# Reshaping a nanobody against a bacterial MpsC domain protein

The target was a bacterial Na+-translocating membrane potential-generating system MpsC domain-containing protein.

Target sequence: MSRQIHEFNDIIRKLRKSLFGKGPERIHTVFINDMAISTLYGNLSPSEQFIAKTPAGKEMVITARTRMIQSVYATAAPEGMEKLVNAKFVHLFSDIKIEDDIAVSVFLFDRPIDQSGQIGESMDETRQST

Starting nanobody, numbered sequentially along the chain: QVQLQESGGGLVQAGGSLRLSCAASGSIFSIFLAGWYRQAPGKEREFVAGIISDGITGYADSVKGRFTISRDNAKNTVYLQMNSLKPEDTAVYYCAVNALVRTPGGRIPGRGDFYWGQGTQVTVSS

The two are predicted to dock like this:
């Protein structure tokens, strides 16, 4: 499970670096039922930080990131993600709070991807991943 | 990948007008943000104006009301109309775009980045 979450985060980091020229500095992901909930920290490139110094520039960065992410995820999951979690990707929900440079992505799948969907009832629930 | 060519700079007297153009070429899937930045001698590069893919624009306070950014998506070209120019507007003006390139085959987006032009000099004399 923690190895799976690590690989999940690597897929996200690689895609974000590909999209924006810079990946997030830190990613925290949890699997809950049919969702992967990822919190991404330190996302903004130096150019975006510079643009975001004004209120108008801030709104432009938010909107541009949102549009770019939606255009990429509109028809397909990130490469390797479905195979990694053994489920089909359904939707992405995402947002960014520029003031704190924190983004959230919720990856919705067609079936549970957490330990409850992997016979987790027979396992000790003390540590699944860290 | 993506090349930017600025044009339209030059020398103009205070109160005059100039129109800058930035033509983007290469294997472009989509341009999500385009903008103009400027750098005066001894100063850091500063934001001037930007436009995003859905047409929303933003301006630095120092140029608001005098400068207008626009784009022609069919030509992948961004324009900056600069009216009522002041000596303080003297700088090298840089075009920048945040764009995705096409993958081989052209069906999905490839690498994204910010691409910068080489700059065009604008000089406003009093």
């Amino acid at each position: 499970m923690s190895r799976q979450i690590h690989e999940f985060n690597d897929i996200i980091r690689k895609l974000r670096k590909s999209l924006f020229g810079k990946g997030p500095e830190r990613i925290h992901t949890v699997f809950i039922n049919d969702m992967a909930i990822s919190t991404l920290y330190g996302n903004l490139s130096p150019s975006e930080q510079f643009i975001a110094k004004t209120p108008a520039g801030k709104e432009m960065v938010i909107t541009a990131r949102t549009r770019m992410i939606q255009s990429v995820y509109a028809t397909a999951a990130p490469e390797g993600m479905e195979k990694l979690v053994n489920a089909k990707f359904v939707h992405l929900f995402s947002d960014i709070k520029i003031e704190d440079d924190i983004a959230v992505s919720v990856f919705l799948f067609d079936r549970p991807i957490d330990q409850s969907g992997q016979i987790g009832e027979s396992m000790d629930e003390t540590r699944q991943s860290t | 990948q993506v090349q930017l060519q600025e044009s339209g700079g030059g020398l103009v007297q205070a109160g005059g007008s100039l129109r800058l153009s930035c033509a983007a070429s290469g294997s472009i899937f989509s341009i999500f943000l385009a903008g103009w930045y400027r750098q005066a001698p001894g100063k850091e590069r500063e934001f001037v104006a930007g436009i995003i893919s859905d047409g929303i624009t933003g301006y630095a306070d120092s140029v608001k009301g005098r400068f207008t950014i626009s784009r022609d998506n069919a030509k992948n070209t961004v324009y900056l109309q600069m009216n009522s120019l002041k000596p303080e507007d003297t700088a090298v003006y840089y075009c920048a775009v945040n764009a995705l390139v096409r993958t081989p085959g052209g069906r999905i987006p490839g690498r994204g980045d910010f691409y910068w032009g080489q700059g065009t000099q604008v000089t406003v004399s009093s």

Nothing was tested at the bench, so all structures and effects on binding are model predictions.

## 1. Positions 52, 57 and 114

The first mutant combined isoleucine 52 to glutamate, threonine 57 to leucine and phenylalanine 114 to tryptophan. Affinity was expected to stay about the same. In CDR2, Glu52 gained a salt bridge to the target's Arg67 but let go of Met60, which Leu57 now touched. In CDR3, Trp114 traded the target's Ser47 for Met60. Gains and losses may have cancelled, and the starting design remained the template.

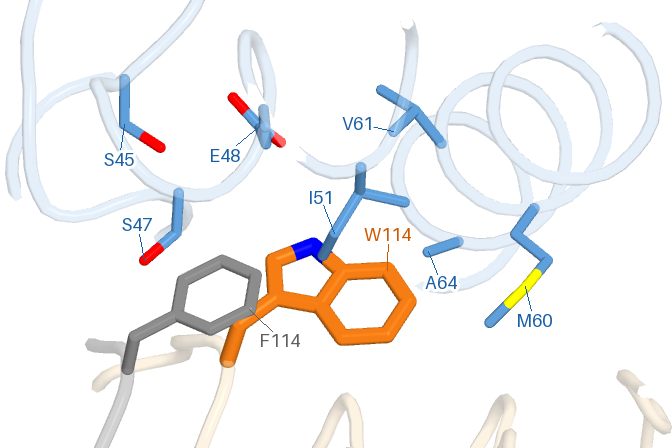
Phenylalanine 114 to tryptophan near the target's Ser47, Glu48, Ile51 and Met60, with the old side chain gray, the new one orange and target residues blue. The close-ups each come from a single predicted structure, whose polar contacts are dashed; the text follows the consensus of the predictions, so the two can differ.

## 2. Positions 52 and 112

Isoleucine 52 to phenylalanine, with glycine 112 to methionine, was expected to reduce affinity. Ile52 had rested on the target's Met60 and Thr63, while Gly112 had made backbone hydrogen bonds with Ser18 and Gly21. The mutant could not be placed reliably, leaving the cause unclear, and was dropped.

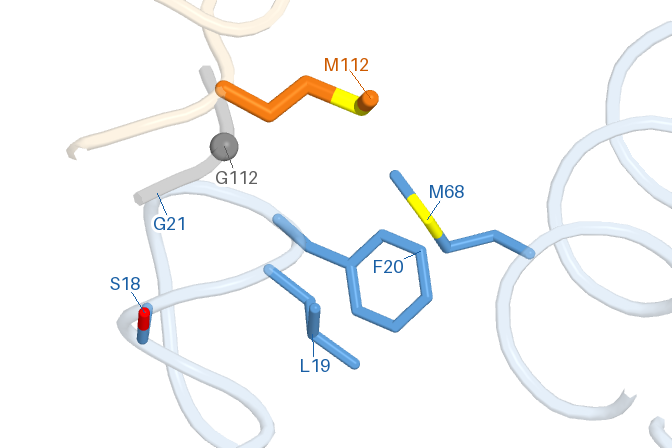
Glycine 112 to methionine, with the target's Ser18, Phe20 and Gly21.

## 3. Position 32

Changing phenylalanine 32 to leucine in CDR1 was expected to reduce affinity. The ring had lain against the target's Met68 and Ser71. No dependable binding geometry emerged for the mutant, but this lone replacement suggested that the broader aromatic surface mattered. The template kept Phe32.

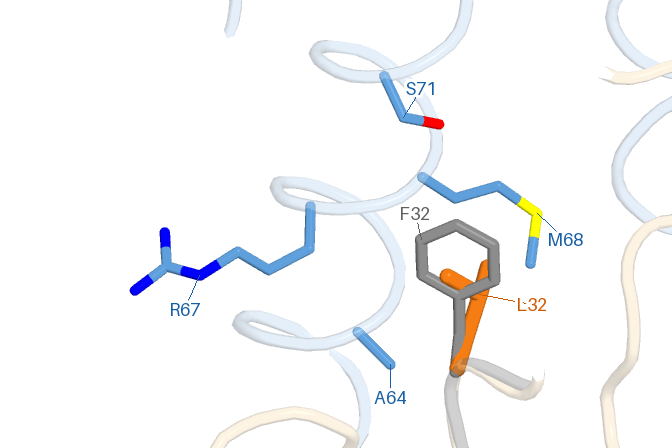
Phenylalanine 32 to leucine, laid onto the earlier pose near the target's Met68 and Ser71.

## 4. Positions 56, 112 and 114

Together, isoleucine 56 to leucine, glycine 112 to threonine and phenylalanine 114 to leucine were expected to enhance affinity. Position 56, previously without a steady partner, reached the target's Thr63. Thr112 exchanged glycine's hydrogen bonds for packing against the target's Gly21, and Leu114 met Ser47 and Phe50 instead of Ser47, Glu48 and Ile51.

The whole nanobody shifted, moving its Phe32 off the target's Met68 and toward Phe20 and Ala64. No single replacement could be credited, and all three entered the template.

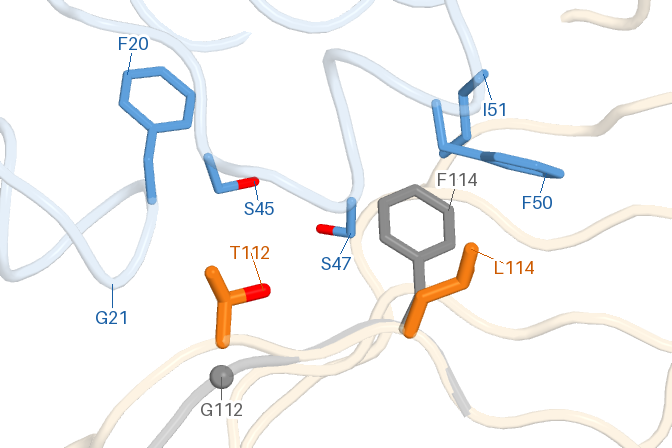
Phenylalanine 114 to leucine and glycine 112 to threonine near the target's Gly21, Ser47 and Phe50, with the old binder laid onto the new pose.

## 5. Position 53

Serine 53 to tryptophan was expected to enhance affinity greatly. The small CDR2 serine had only grazed the target's Met68. Tryptophan covered Ala64, Arg67 and Met68 and hydrogen-bonded to the Ala64 backbone, while the binder's Phe32 regained Met68.

An indole offers both a wide nonpolar face and a hydrogen-bond donor, which probably suited this underused patch of helix. The mutant became the template.

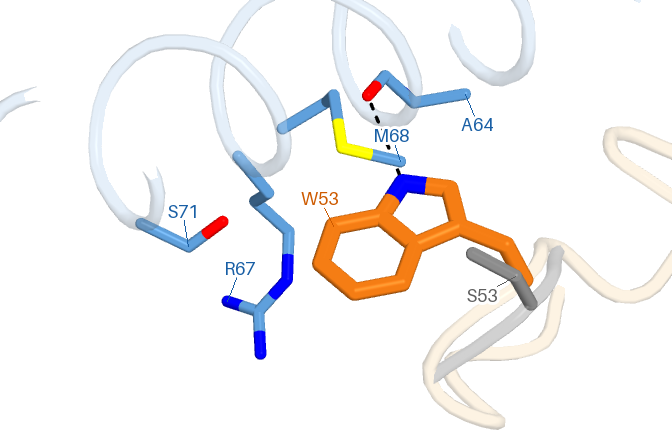
Serine 53 to tryptophan beside the target's Ala64, Arg67 and Met68.

## 6. Positions 56 and 109

Enhanced affinity was expected from leucine 56 to tyrosine paired with proline 109 to valine. Tyr56 kept leucine's contacts with the target's Thr63 and Arg67 and added Met60, whereas Val109 largely withdrew from Ser18. The binder's Thr112 also gained the target's Ser45 and a backbone hydrogen bond to Ser47.

The ring's wider coverage or an adjustment of CDR3 could have contributed. Both replacements were carried forward.

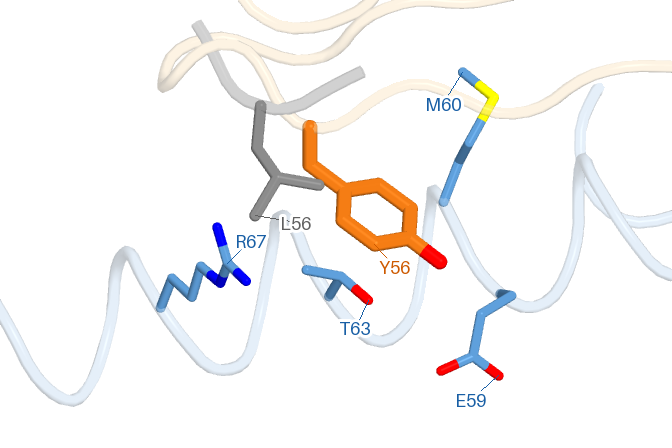
Leucine 56 to tyrosine, with the target's Met60, Thr63 and Arg67.

## 7. Positions 110 and 114

A mutant with glycine 110 to isoleucine and leucine 114 to isoleucine was expected to reduce affinity sharply. Position 110 lost its backbone hydrogen bond with the target's Ser18 and found no steady substitute. Ile114 retained the target's Ser47 and Phe50 and added Ile51.

The uncompensated loss may have hurt, as may branching close to the backbone at either site. Neither replacement was kept.

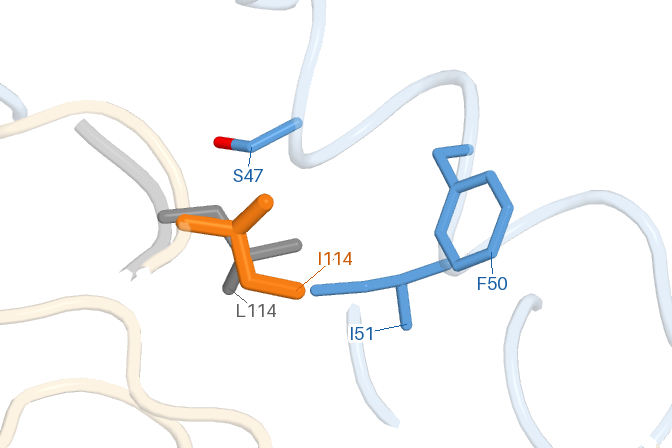
Leucine 114 to isoleucine near the target's Ser47, Phe50 and Ile51.

## 8. Positions 50 and 52

Glycine 50 to valine plus isoleucine 52 to glutamate was expected to reduce affinity greatly. Gly50 had just brushed the target's Met60, and Ile52 had contacted Met60, Thr63 and Ala64. The mutant yielded no trustworthy complex and was discarded. Glu52 had appeared without a net penalty in the first mutant, so crowding by valine or the shifted pose may have mattered.

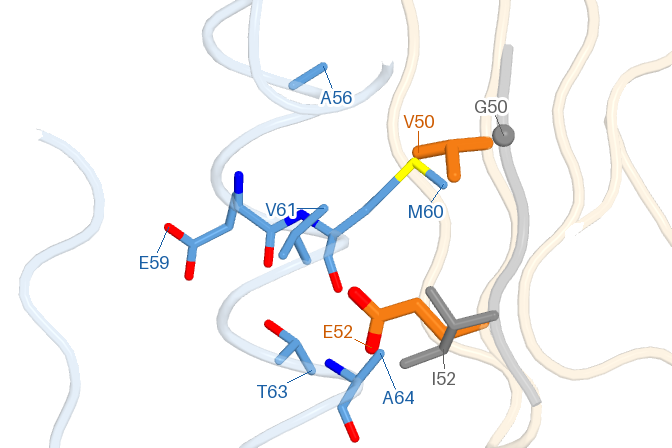
Isoleucine 52 to glutamate and glycine 50 to valine, laid onto the earlier pose near the target's Met60, Thr63 and Ala64.

## 9. Position 111

On its own, arginine 111 to phenylalanine was expected to reduce affinity substantially. Arginine had only skimmed the target's Phe20 and Gly21, and the ring settled against Phe20 and Glu48. However, the binder's neighboring Thr112 lost its Ser45 contact and Ser47 hydrogen bond.

The ring may have disturbed the loop, and removing a positive charge near the target's acidic Glu48 may also have been costly. Arg111 stayed.

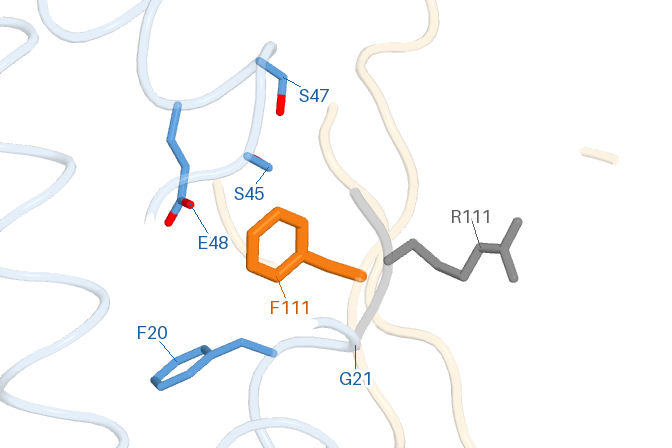
Arginine 111 to phenylalanine, with the target's Phe20, Gly21 and Glu48.

## 10. Positions 33 and 114

A large reduction in affinity was expected for leucine 33 to methionine with leucine 114 to serine. Met33 held the target's Met60 but lost Ile51. Ser114 no longer reached the target's Phe50, and neither did the binder's framework Tyr37. Thinner coverage of this hydrophobic surface was a plausible cause, and the template kept both leucines.

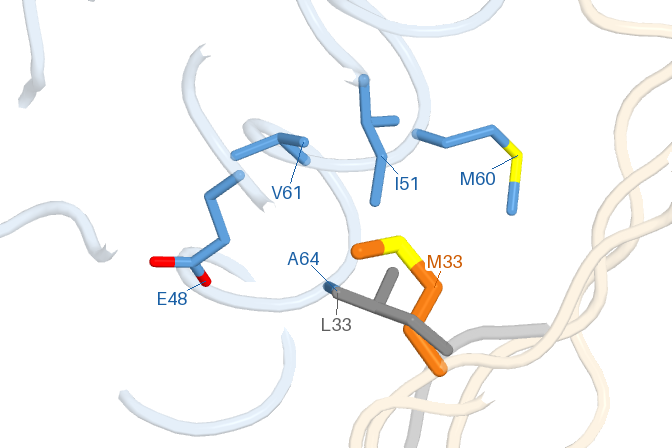
Leucine 33 to methionine near the target's Ile51 and Met60.

## 11. Position 51

Changing the binder's isoleucine 51 to phenylalanine was expected to leave affinity essentially unchanged. Both residues made only glancing contact with the target's Met60, so the larger side chain apparently had little to offer. It was not adopted.

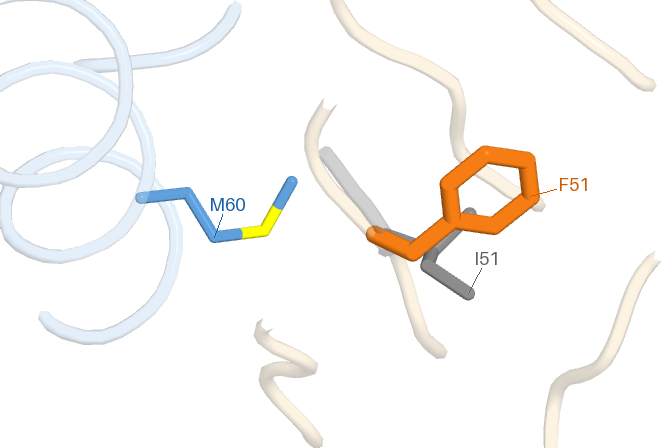
Isoleucine 51 to phenylalanine, with the target's Met60.

## 12. Positions 110 and 112

Glycine 110 to phenylalanine and threonine 112 to tyrosine were jointly expected to reduce affinity markedly. Phe110 swapped the hydrogen bond with the target's Ser18 for packing on Phe20 and Gly21. Tyr112 traded the target's Lys22 for Pro46 and kept the Ser47 hydrogen bond.

Farther away, the binder's Leu33 lost the target's Ile51, and Trp53 lost packing against Ala64. Two added rings may have unsettled the overall fit, and the template stood.

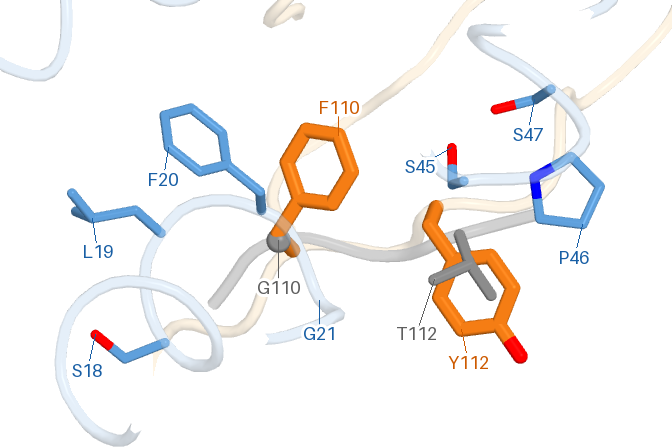
Threonine 112 to tyrosine and glycine 110 to phenylalanine near the target's Phe20, Gly21, Pro46 and Ser47.

## 13. Positions 52 and 114

Combining isoleucine 52 to arginine with leucine 114 to alanine was expected to reduce affinity severely. The old side chains had touched the target's Met60, Thr63 and Ala64, and its Ser47 and Phe50, respectively. The mutant's placement was too uncertain to read contacts from. Removing two hydrophobic supports was a possible explanation, and the pair was set aside.

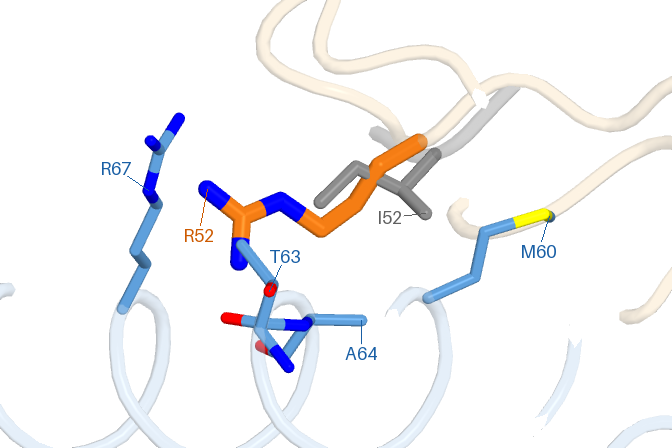
Isoleucine 52 to arginine, laid onto the earlier pose beside the target's Met60, Thr63, Ala64 and Arg67.

## 14. Positions 98 and 112

With asparagine 98 to lysine and threonine 112 to tyrosine, little change in affinity was expected. In CDR3, Asn98 had scarcely met the target's Ser47, whereas lysine hydrogen-bonded to Ser47 and the Phe20 backbone and lay against Glu48. Tyr112 again reached the target's Pro46, this time giving up Gly21.

Burying a charge has a cost that new hydrogen bonds may only repay. The template was unchanged.

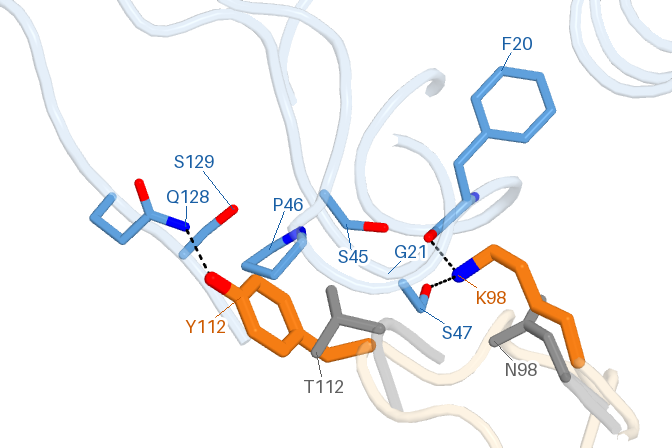
Threonine 112 to tyrosine and asparagine 98 to lysine, with the target's Phe20, Pro46 and Ser47.

## 15. Positions 52, 100 and 112

Isoleucine 52 to leucine, leucine 100 to isoleucine and threonine 112 to glutamine were together expected to reduce affinity strongly. Leu52 kept the same partners, and Ile100 remained marginal near the target's Leu19. Gln112 retained the Ser47 hydrogen bond but exchanged the target's Gly21, Lys22 and Ser45 for Phe20.

The binder's Trp53 also lost its hydrogen bond to the target's Ala64, so several small shape changes may have added up. None was retained.

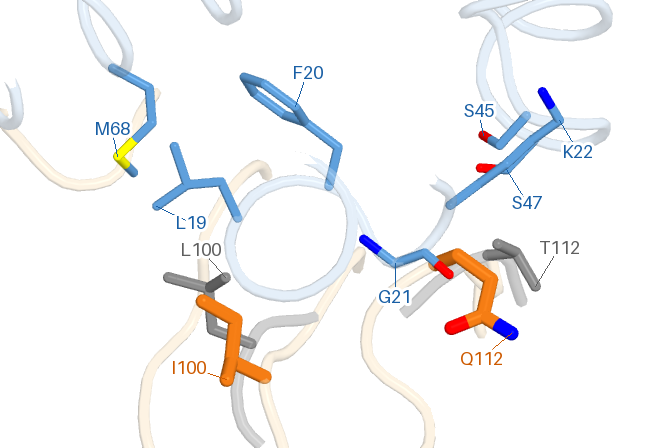
Threonine 112 to glutamine and leucine 100 to isoleucine near the target's Leu19, Phe20, Gly21 and Ser47.

## 16. Positions 100 and 110

Leucine 100 to tyrosine, alongside glycine 110 to leucine, was expected to enhance affinity. Leu100 had only brushed the target's Leu19 and Met68, but tyrosine pressed against both and hydrogen-bonded to the Leu19 backbone. Leu110 gave up the hydrogen bond with the target's Ser18 and packed against Phe20.

Better filling of this nonpolar patch probably outweighed that loss and the loss of a hydrogen bond from Thr112 to the target's Ser47. The replacements were not separated, and both entered the template.

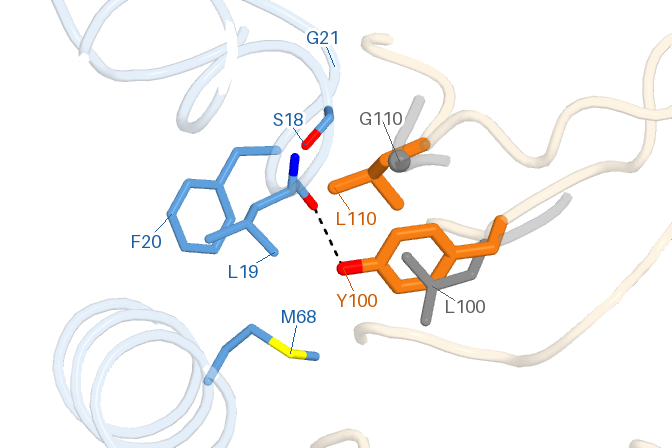
Glycine 110 to leucine and leucine 100 to tyrosine, with the target's Ser18, Leu19, Phe20 and Met68.

## The resulting design

Mutant 16 was the best overall, with a confidently modelled interface and an expected affinity far above that of the start. It carried Trp53, Tyr56, Tyr100, Val109, Leu110, Thr112 and Leu114.

Final sequence: QVQLQESGGGLVQAGGSLRLSCAASGSIFSIFLAGWYRQAPGKEREFVAGIIWDGYTGYADSVKGRFTISRDNAKNTVYLQMNSLKPEDTAVYYCAVNAYVRTPGGRIVLRTDLYWGQGTQVTVSS

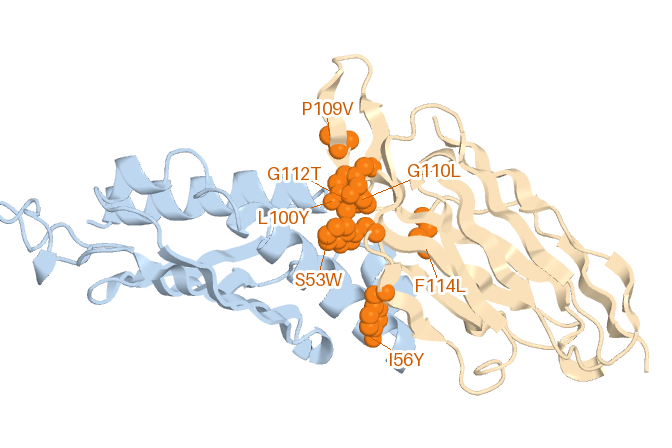
The final complex, with the target pale blue, the binder pale orange and side chains that differ from the start as orange spheres.

## What the target wants from a binder

The predictions favored aromatic coverage of the target's helix from Met60 to Met68. The binder's Trp53 was the clearest case, pairing broad packing with a backbone hydrogen bond, and Phe32 fared better than leucine. Tyr56, hydrophobic Ile52 and the salt bridge from Asp54 to the target's Arg67 completed this patch.

At the target's Leu19 and Phe20, the models favored Tyr100 and Leu110 as a pair. Around its Ser47, Phe50 and Ile51, they favored the binder's Leu33, Leu114 and compact Thr112, with Asn98 hydrogen-bonding to Ser47. Framework Tyr37 and Trp116 helped cover the target's Phe50, and Phe47 covered Ala56 and Met60.

The predictions argued against phenylalanine at binder position 111. Less firmly, because the replacements came in groups, they disfavored serine or alanine at 114, replacing Ile52, and rings at both 110 and 112. Added contacts were often poor trades when established ones elsewhere gave way.